# Side-chain substitutions in a minibinder against an enterobacterial NADH dehydrogenase transcriptional regulator

The starting design was a 75-residue minibinder whose fourth strand and single helix lay against the NADH dehydrogenase transcriptional regulator of Enterobacteriaceae. All structures and outcomes described here came from computational prediction rather than measurement.

Target sequence: MMKPCARCRVSGSPAEIHLGMQEDFGESLMPEILGQFKRHHPQVRIVARVDRNGPLRQALAEEALDLALLWQTEDQGPGLGLCPLAWIAHPDLDIRALLVSGEPLPLVMFDSPCLMRSRAIACLDAAGIPWQVVFVSHSLSGIWAAVQAGLGLTIRTRIGMPGNLRPAGGLLPAPGSLAVSLRQTPREEHHSAAVALLGELMTEALQEWLDR

Starting design: MKEIIRTDDYEAEFEVEDDGAQITLRDKNGDELIEIEFHPSGGDVFSASFVEMFRRLIRSMRRSNDVIVFEDSDE

Structure prediction before any mutation:
Amino acid sequence: MMKPCARCRVSGSPAEIHLGMQEDFGESLMPEILGQFKRHHPQVRIVARVDRNGPLRQALAEEALDLALLWQTEDQGPGLGLCPLAWIAHPDLDIRALLVSGEPLPLVMFDSPCLMRSRAIACLDAAGIPWQVVFVSHSLSGIWAAVQAGLGLTIRTRIGMPGNLRPAGGLLPAPGSLAVSLRQTPREEHHSAAVALLGELMTEALQEWLDR
Amino acid sequence: MKEIIRTDDYEAEFEVEDDGAQITLRDKNGDELIEIEFHPSGGDVFSASFVEMFRRLIRSMRRSNDVIVFEDSDE
């Protein structure tokens, strides 16, 4: 008995599309993107994966994803736009007192590799500010929980930042930006009008957010 | 953990495991429209975020800002 290919289609519309993006975008952008897509392609199933940059890049290279929204450094190109980074802390963390005392800044970070972690360390090292990673998380929600508990500060975008946290700029070196790129699987037989529309919707949603 | 919420035309299931979380949206016929996998989740519960994400998704699919009425919600 011959099994049909799960990705084979009659008319050039795929039966399903596999999409990847980081946690930063999952809550903030995804509902509107997916809802708009389903209005145009109600028969196309969407499988979205929210994950870290490395796993998403690997999944795209393995052709397990059709599209992915990925962080990259500015020197790798501007992508769809530059997303400013910020130091983020609980308001009760007294950063001035730490800097005056010379005590290491308590950092809350993902495991390496992480572009935002690397940026934070590079900024602090260049400024001669001592630091110590005091909490390592595997998830963005874990980062937020630790920062909300007052364990330390992190470097992230402001996308999805909890309302009880604050940017902690001014006294710390400016962290710059990361670019956001939209990457598509290299195999052309996976390129369809539906995948192209999804990519356009992702681009529009991101650029609208960046214009705020 | 597993939560289900419904409207008259859609059903959303939210499931949290130790190594991930998942949202599955189905239409009234039981066909899966959207699946969202969260990796890694850290095991956190997104109950309030899940309901709000579902509202935003439904409004976008309907192209409407009307109030969303839940049937026999697990909220």

The binder's strand paired backbone to backbone with target Ile46, Ala48 and Val50, while binder Glu32 and Glu35 formed salt bridges with target Arg45. Binder Ile34, Ile36 and Phe38 rested on a largely nonpolar patch that included target Met30, Leu34 and Val50. The binder's helix ran along the target's helical stretch from Glu27 to Arg39. Each trial modified the baseline, the best design up to that point.

## 1. Phe38→Val/Arg56→Pro

Phe38→Val/Arg56→Pro was evaluated first, and the resulting binder was predicted to be far looser than the baseline. No reliable pose emerged. Binder Phe38 had covered target Val50, while helical Arg56 had bonded to the backbone of target Glu27 and Ser28 and formed a salt bridge with target Glu32. Proline cannot supply those bonds and tends to break helices, although the smaller valine may also have contributed. The pair was discarded.

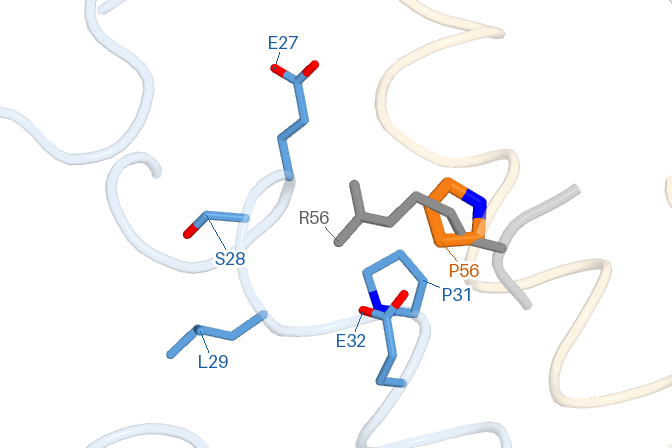
Arg56→Pro overlaid on the earlier pose near target Glu27, Ser28, Pro31 and Glu32, with the old side chain gray, the new one orange and target residues blue. In every panel, a dashed line is a polar contact in that particular model; the discussion ignores those that don't recur across predictions.

## 2. Ile23→Met/Pro40→Asn

Against the baseline, Ile23→Met/Pro40→Asn likely won on predicted binding. In the loop after the binder's pairing strand, Pro40 had rested against target Arg52 and His138. Asn40 instead hydrogen-bonded to target Asp51 and touched Ser139, and binder His39 also gained a bond to Asp51. An amide plausibly suited this polar surface better, although Met23, in the third strand and without lasting target contact, could have acted indirectly. Both substitutions entered the baseline.

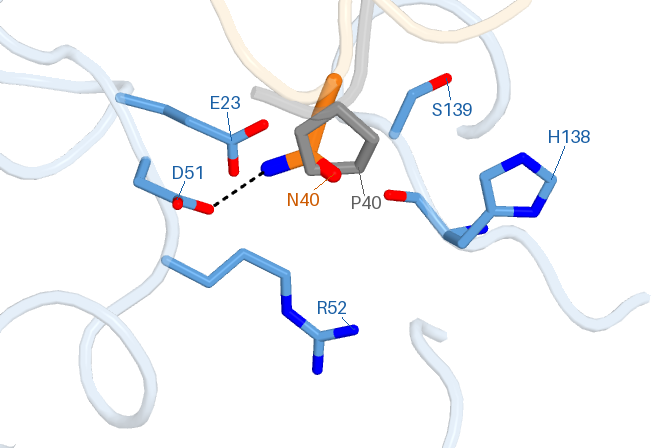
Pro40→Asn with target Glu23, Asp51, Arg52, His138 and Ser139.

## 3. Glu32→Ala/Met53→Lys

For Glu32→Ala/Met53→Lys, the prediction was reduced binding. Alanine at binder loop position 32 gave up the salt bridge with target Arg45. In the helix, Lys53 retained methionine's contact with target Pro31 and bonded to the backbone of target Ser28, but binder Arg56 lost its bonds to that stretch of backbone. Lysine may therefore have displaced a neighbour's interactions rather than added to them. Neither substitution was kept.

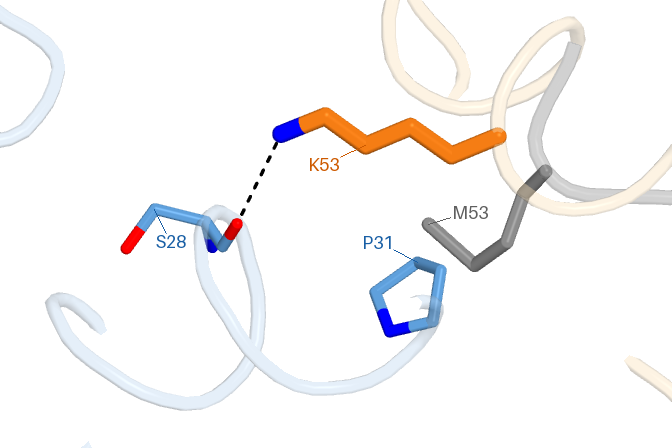
Met53→Lys beside target Ser28 and Pro31, with the old binder overlaid on the new pose.

## 4. His39→Pro/Met53→Ala

His39→Pro/Met53→Ala produced a binder expected to be looser than the baseline. Proline, which has no backbone NH, lost His39's pairing with target Val50, along with its Arg49 contact and its bond to Asp51. Ala53 hardly reached target Pro31, and binder Arg56 and Ser60 also shed contacts. A new bond from binder Ser41 to target Glu23 apparently did not compensate, and the baseline stood.

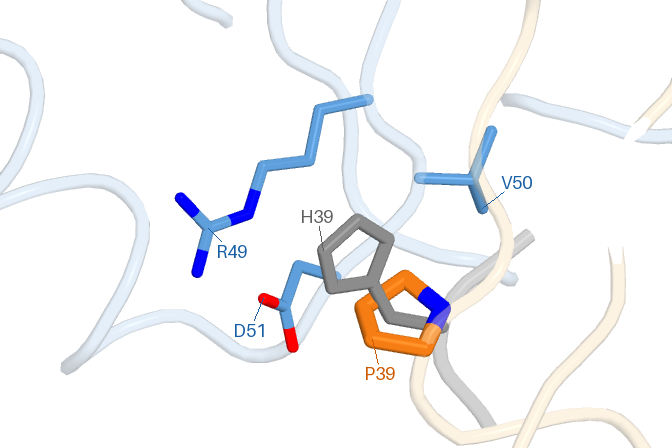
His39→Pro with target Arg49, Val50 and Asp51.

## 5. Glu32→Arg/Met61→Arg

Glu32→Arg/Met61→Arg likely lost to the baseline on predicted binding, by a wide margin. The complex could not be modelled with confidence. Binder Glu32 had paired with target Arg45, and helical Met61 had lain against target Gly35 and Lys38. Both substitutions thus introduced positive charge beside basic target residues, making repulsion a reasonable explanation. They were dropped.

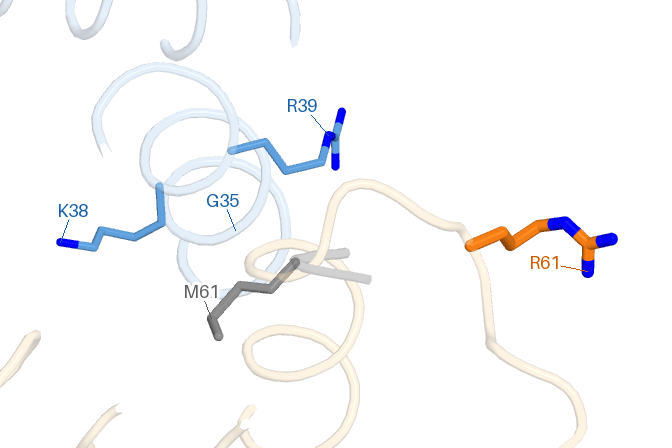
Met61→Arg overlaid on the earlier pose beside target Gly35, Lys38 and Arg39.

## 6. Glu32→Ser/Glu37→Gln

With Glu32→Ser/Glu37→Gln, predicted binding was essentially unchanged. Binder Ser32 replaced the salt bridge to target Arg45 with a hydrogen bond, suggesting that a neutral polar partner could suffice there. In the strand, Gln37 preserved the backbone pairing with target Ala48 and Val50. The baseline was retained.

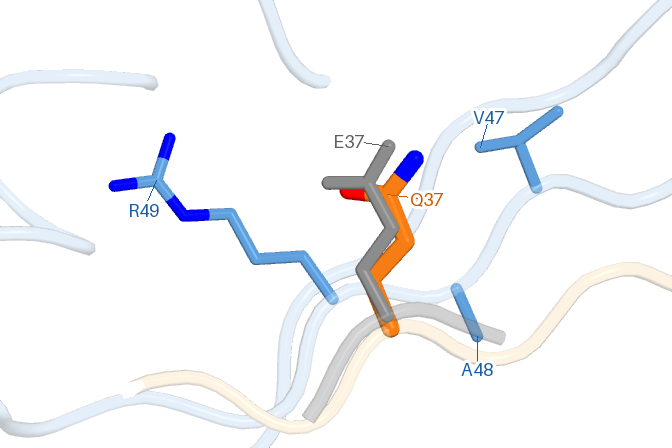
Glu37→Gln with target Val47, Ala48 and Arg49.

## 7. Ile36→Met/Asp44→Phe

The binder carrying Ile36→Met/Asp44→Phe was modelled as looser than the baseline. Met36 still reached target Met30 and Leu34 but lost Ala48, perhaps because an unbranched side chain fitted the space beside the strand less well. In the binder's helix, Asp44 had hydrogen-bonded to target Ser141, which phenylalanine only grazed. Either loss could have mattered, and neither substitution was adopted.

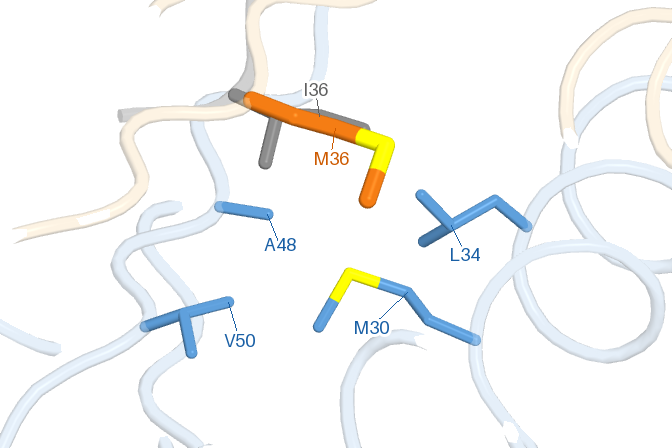
Ile36→Met with target Met30, Leu34, Ala48 and Val50.

## 8. Glu37→Thr/Phe50→Leu

Compared with the baseline, Glu37→Thr/Phe50→Leu likely won on computed binding. Thr37 kept the same backbone pairing with target Ala48 and Val50, and helical position 50 of the binder had no persistent target contact before or after. Nearby, binder His39 switched its hydrogen bond from target Asp51 to Arg49, and Asn40 gained one to target Glu23. Beta-branched threonine may have steadied the strand, but its effect was not separated from that of leucine. Both were carried forward.

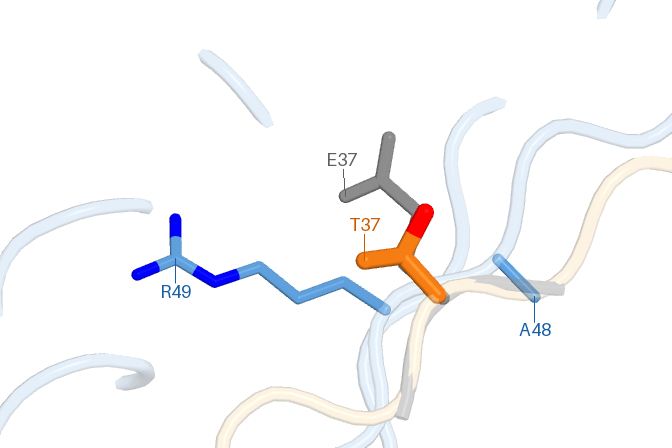
Glu37→Thr with target Ala48 and Arg49.

## 9. Gly42→Asp/Ser60→Ala

Gly42→Asp/Ser60→Ala was predicted to reduce binding. The hydroxyl of binder Ser60 had linked its helix to the backbone of target Glu32 and Gln36. Alanine lost these links, though it kept its own backbone bond to target Arg39. In the binder's loop, Asp42 gained a bond to target Ser139 that glycine had lacked, but Asn40 lost its bond to target Glu23. The pair was set aside.

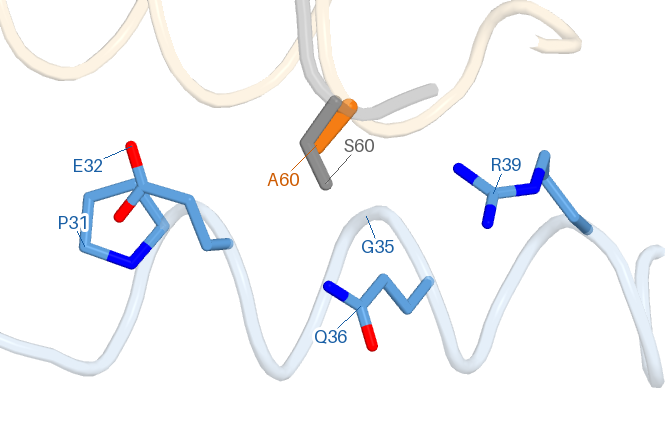
Ser60→Ala with target Pro31, Glu32, Gly35, Gln36 and Arg39.

## 10. Ser41→Ile/Ser64→Asp

Ser41→Ile/Ser64→Asp gave a binder computed to be looser than the baseline. Binder loop position 41 merely brushed target Ser139 before and Ser141 afterwards, and loop position 64 made no sustained contact in either form. Binder His39 lost its bond to target Arg49, but the contacts otherwise explained little. The baseline was unchanged.

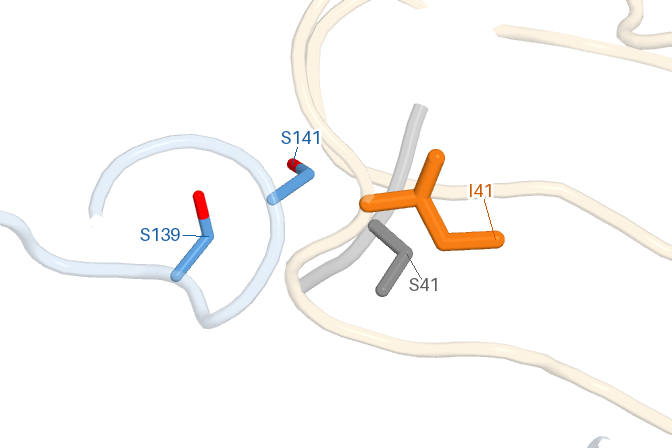
Ser41→Ile with target Ser139 and Ser141.

## 11. Ser41→Ile/Met53→Ala

Against the baseline, Ser41→Ile/Met53→Ala likely lost on predicted binding. Binder Ile41 now met target Leu140, but Ala53 surrendered most of methionine's packing against target Glu27 and Pro31. The bonds from binder His39 to target Arg49 and from binder Asn40 to target Glu23 also disappeared. The added nonpolar contact seemingly did not offset these losses, and neither substitution was kept.

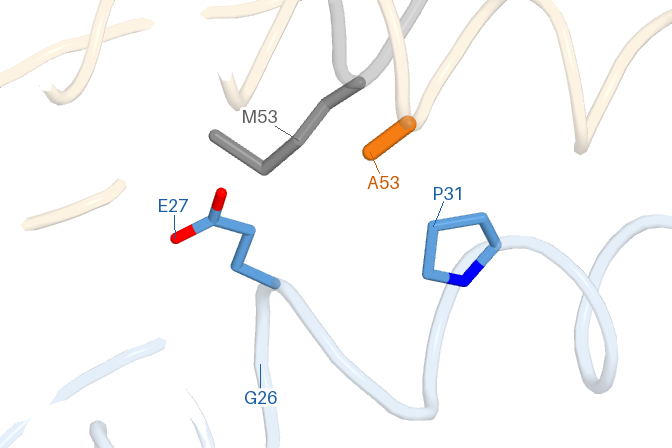
Met53→Ala with target Gly26, Glu27 and Pro31.

## 12. His39→Glu/Phe46→Asp

For His39→Glu/Phe46→Asp, the prediction was sharply reduced binding. No dependable pose was obtained. Binder His39 had lain against target Arg49 and Asp51, and helical Phe46 had just touched target Glu27. Each new carboxylate could therefore have faced an acidic target residue, and removing phenylalanine might also have disturbed the binder's fold. Both were rejected.

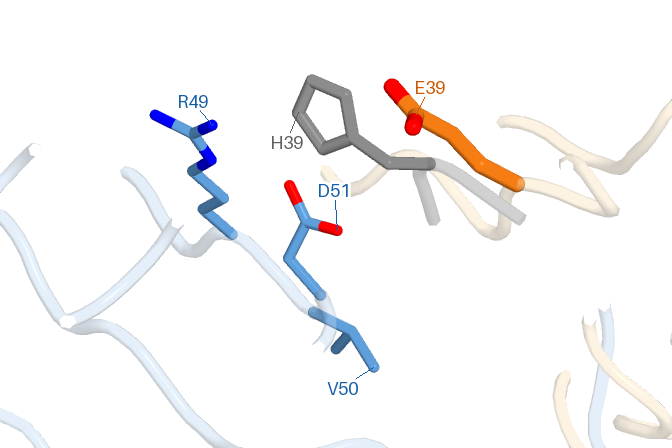
His39→Glu overlaid on the earlier pose beside target Arg49, Val50 and Asp51.

## 13. Arg55→Met/Ser60→Ala

Arg55→Met/Ser60→Ala yielded a binder predicted to hold the target more loosely than the baseline. Helical position 55 of the binder had no stable target contact as either residue. Ala60 again lacked the bonds to the backbone of target Glu32 and Gln36, strengthening the inference that the hydroxyl mattered. Binder His39 and Asn40 also lost their respective bonds to target Arg49 and Glu23. The baseline stood.

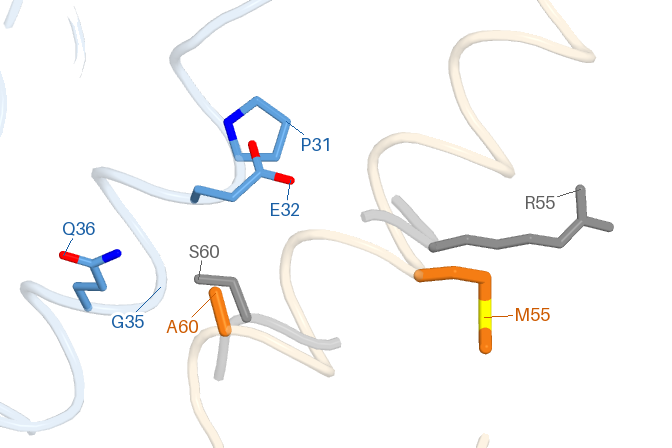
Ser60→Ala and Arg55→Met with target Pro31, Glu32, Gly35 and Gln36.

## 14. His39→Glu/Ser60→Ala

His39→Glu/Ser60→Ala likely lost heavily to the baseline on modelled binding. Binder Glu39 kept the backbone pairing with target Val50 but lost Arg49 and sat close to the like-charged Asp51. Ala60 retained only a contact with target Glu32, whose salt bridge passed from binder Arg56 to Arg63. Because the other Ala60 variants had suffered less, Glu39 probably accounted for the additional loss. The pair was discarded.

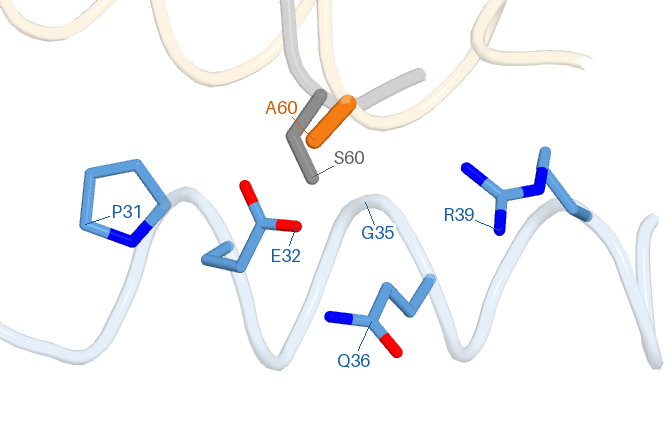
Ser60→Ala with target Pro31, Glu32, Gly35, Gln36 and Arg39.

## 15. Leu33→Ile/Asp66→Glu

Leu33→Ile/Asp66→Glu was predicted to make no appreciable difference to binding. In the binder's strand, Ile33 maintained the backbone pairing with target Ile46 and added a contact with target Lys38. Binder loop position 66 remained without regular target contact. These conservative substitutions appeared tolerated but were not carried forward.

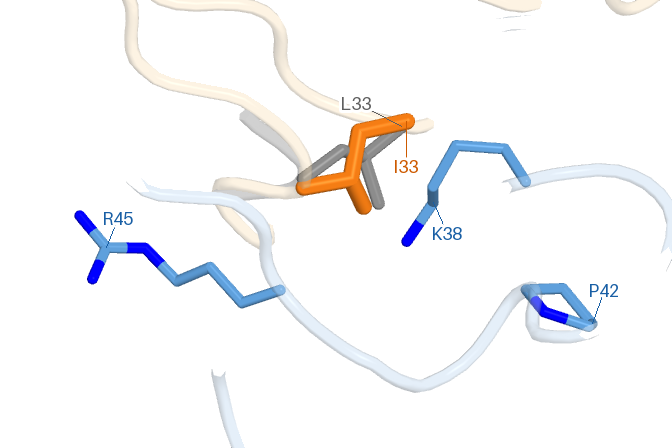
Leu33→Ile with target Lys38, Pro42 and Arg45.

## The resulting design and the target's preferences

The best design was that of trial 8, carrying Ile23→Met/Glu37→Thr/Pro40→Asn/Phe50→Leu. It was predicted to bind far better than the starting design, with a confidently modelled interface.

Final design: MKEIIRTDDYEAEFEVEDDGAQMTLRDKNGDELIEITFHNSGGDVFSASLVEMFRRLIRSMRRSNDVIVFEDSDE

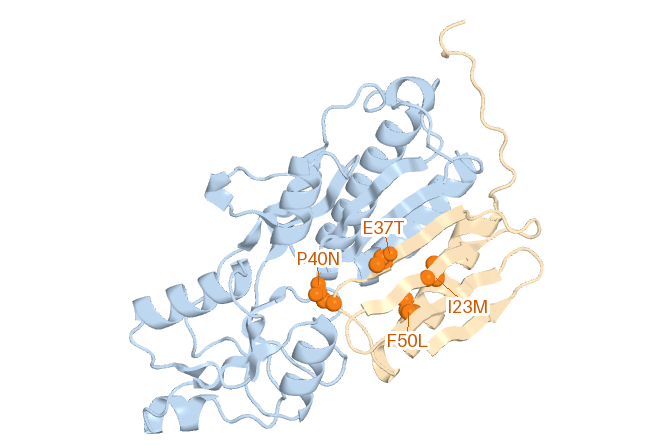
The final complex, with the target pale blue, the binder pale orange and side chains that differ from the start shown as orange spheres.

The predictions favored a binder strand paired with target Ile46, Ala48 and Val50, with nonpolar side chains at binder positions 34, 36 and 38 and threonine at 37. Target Arg45 was matched by binder Glu35 and an acidic or hydrogen-bonding residue at 32. Beyond the strand, binder His39 and Asn40 suited the polar surface of target Glu23, Arg49 and Asp51. On the binder's helix, the favored arrangement used Met53, Leu57 and Met61 for packing, Arg56 for target Glu32 and the nearby backbone, and the Ser60 hydroxyl for backbone hydrogen bonds.

Because substitutions were tested in pairs, the individual assignments remained inferences. The predictions weighed most heavily against variants with an acid at binder position 39, arginine facing target Lys38 and Arg45, or proline within the binder's helix. Less severely, they disfavored variants that trimmed binder Met53 or Ser60 to alanine.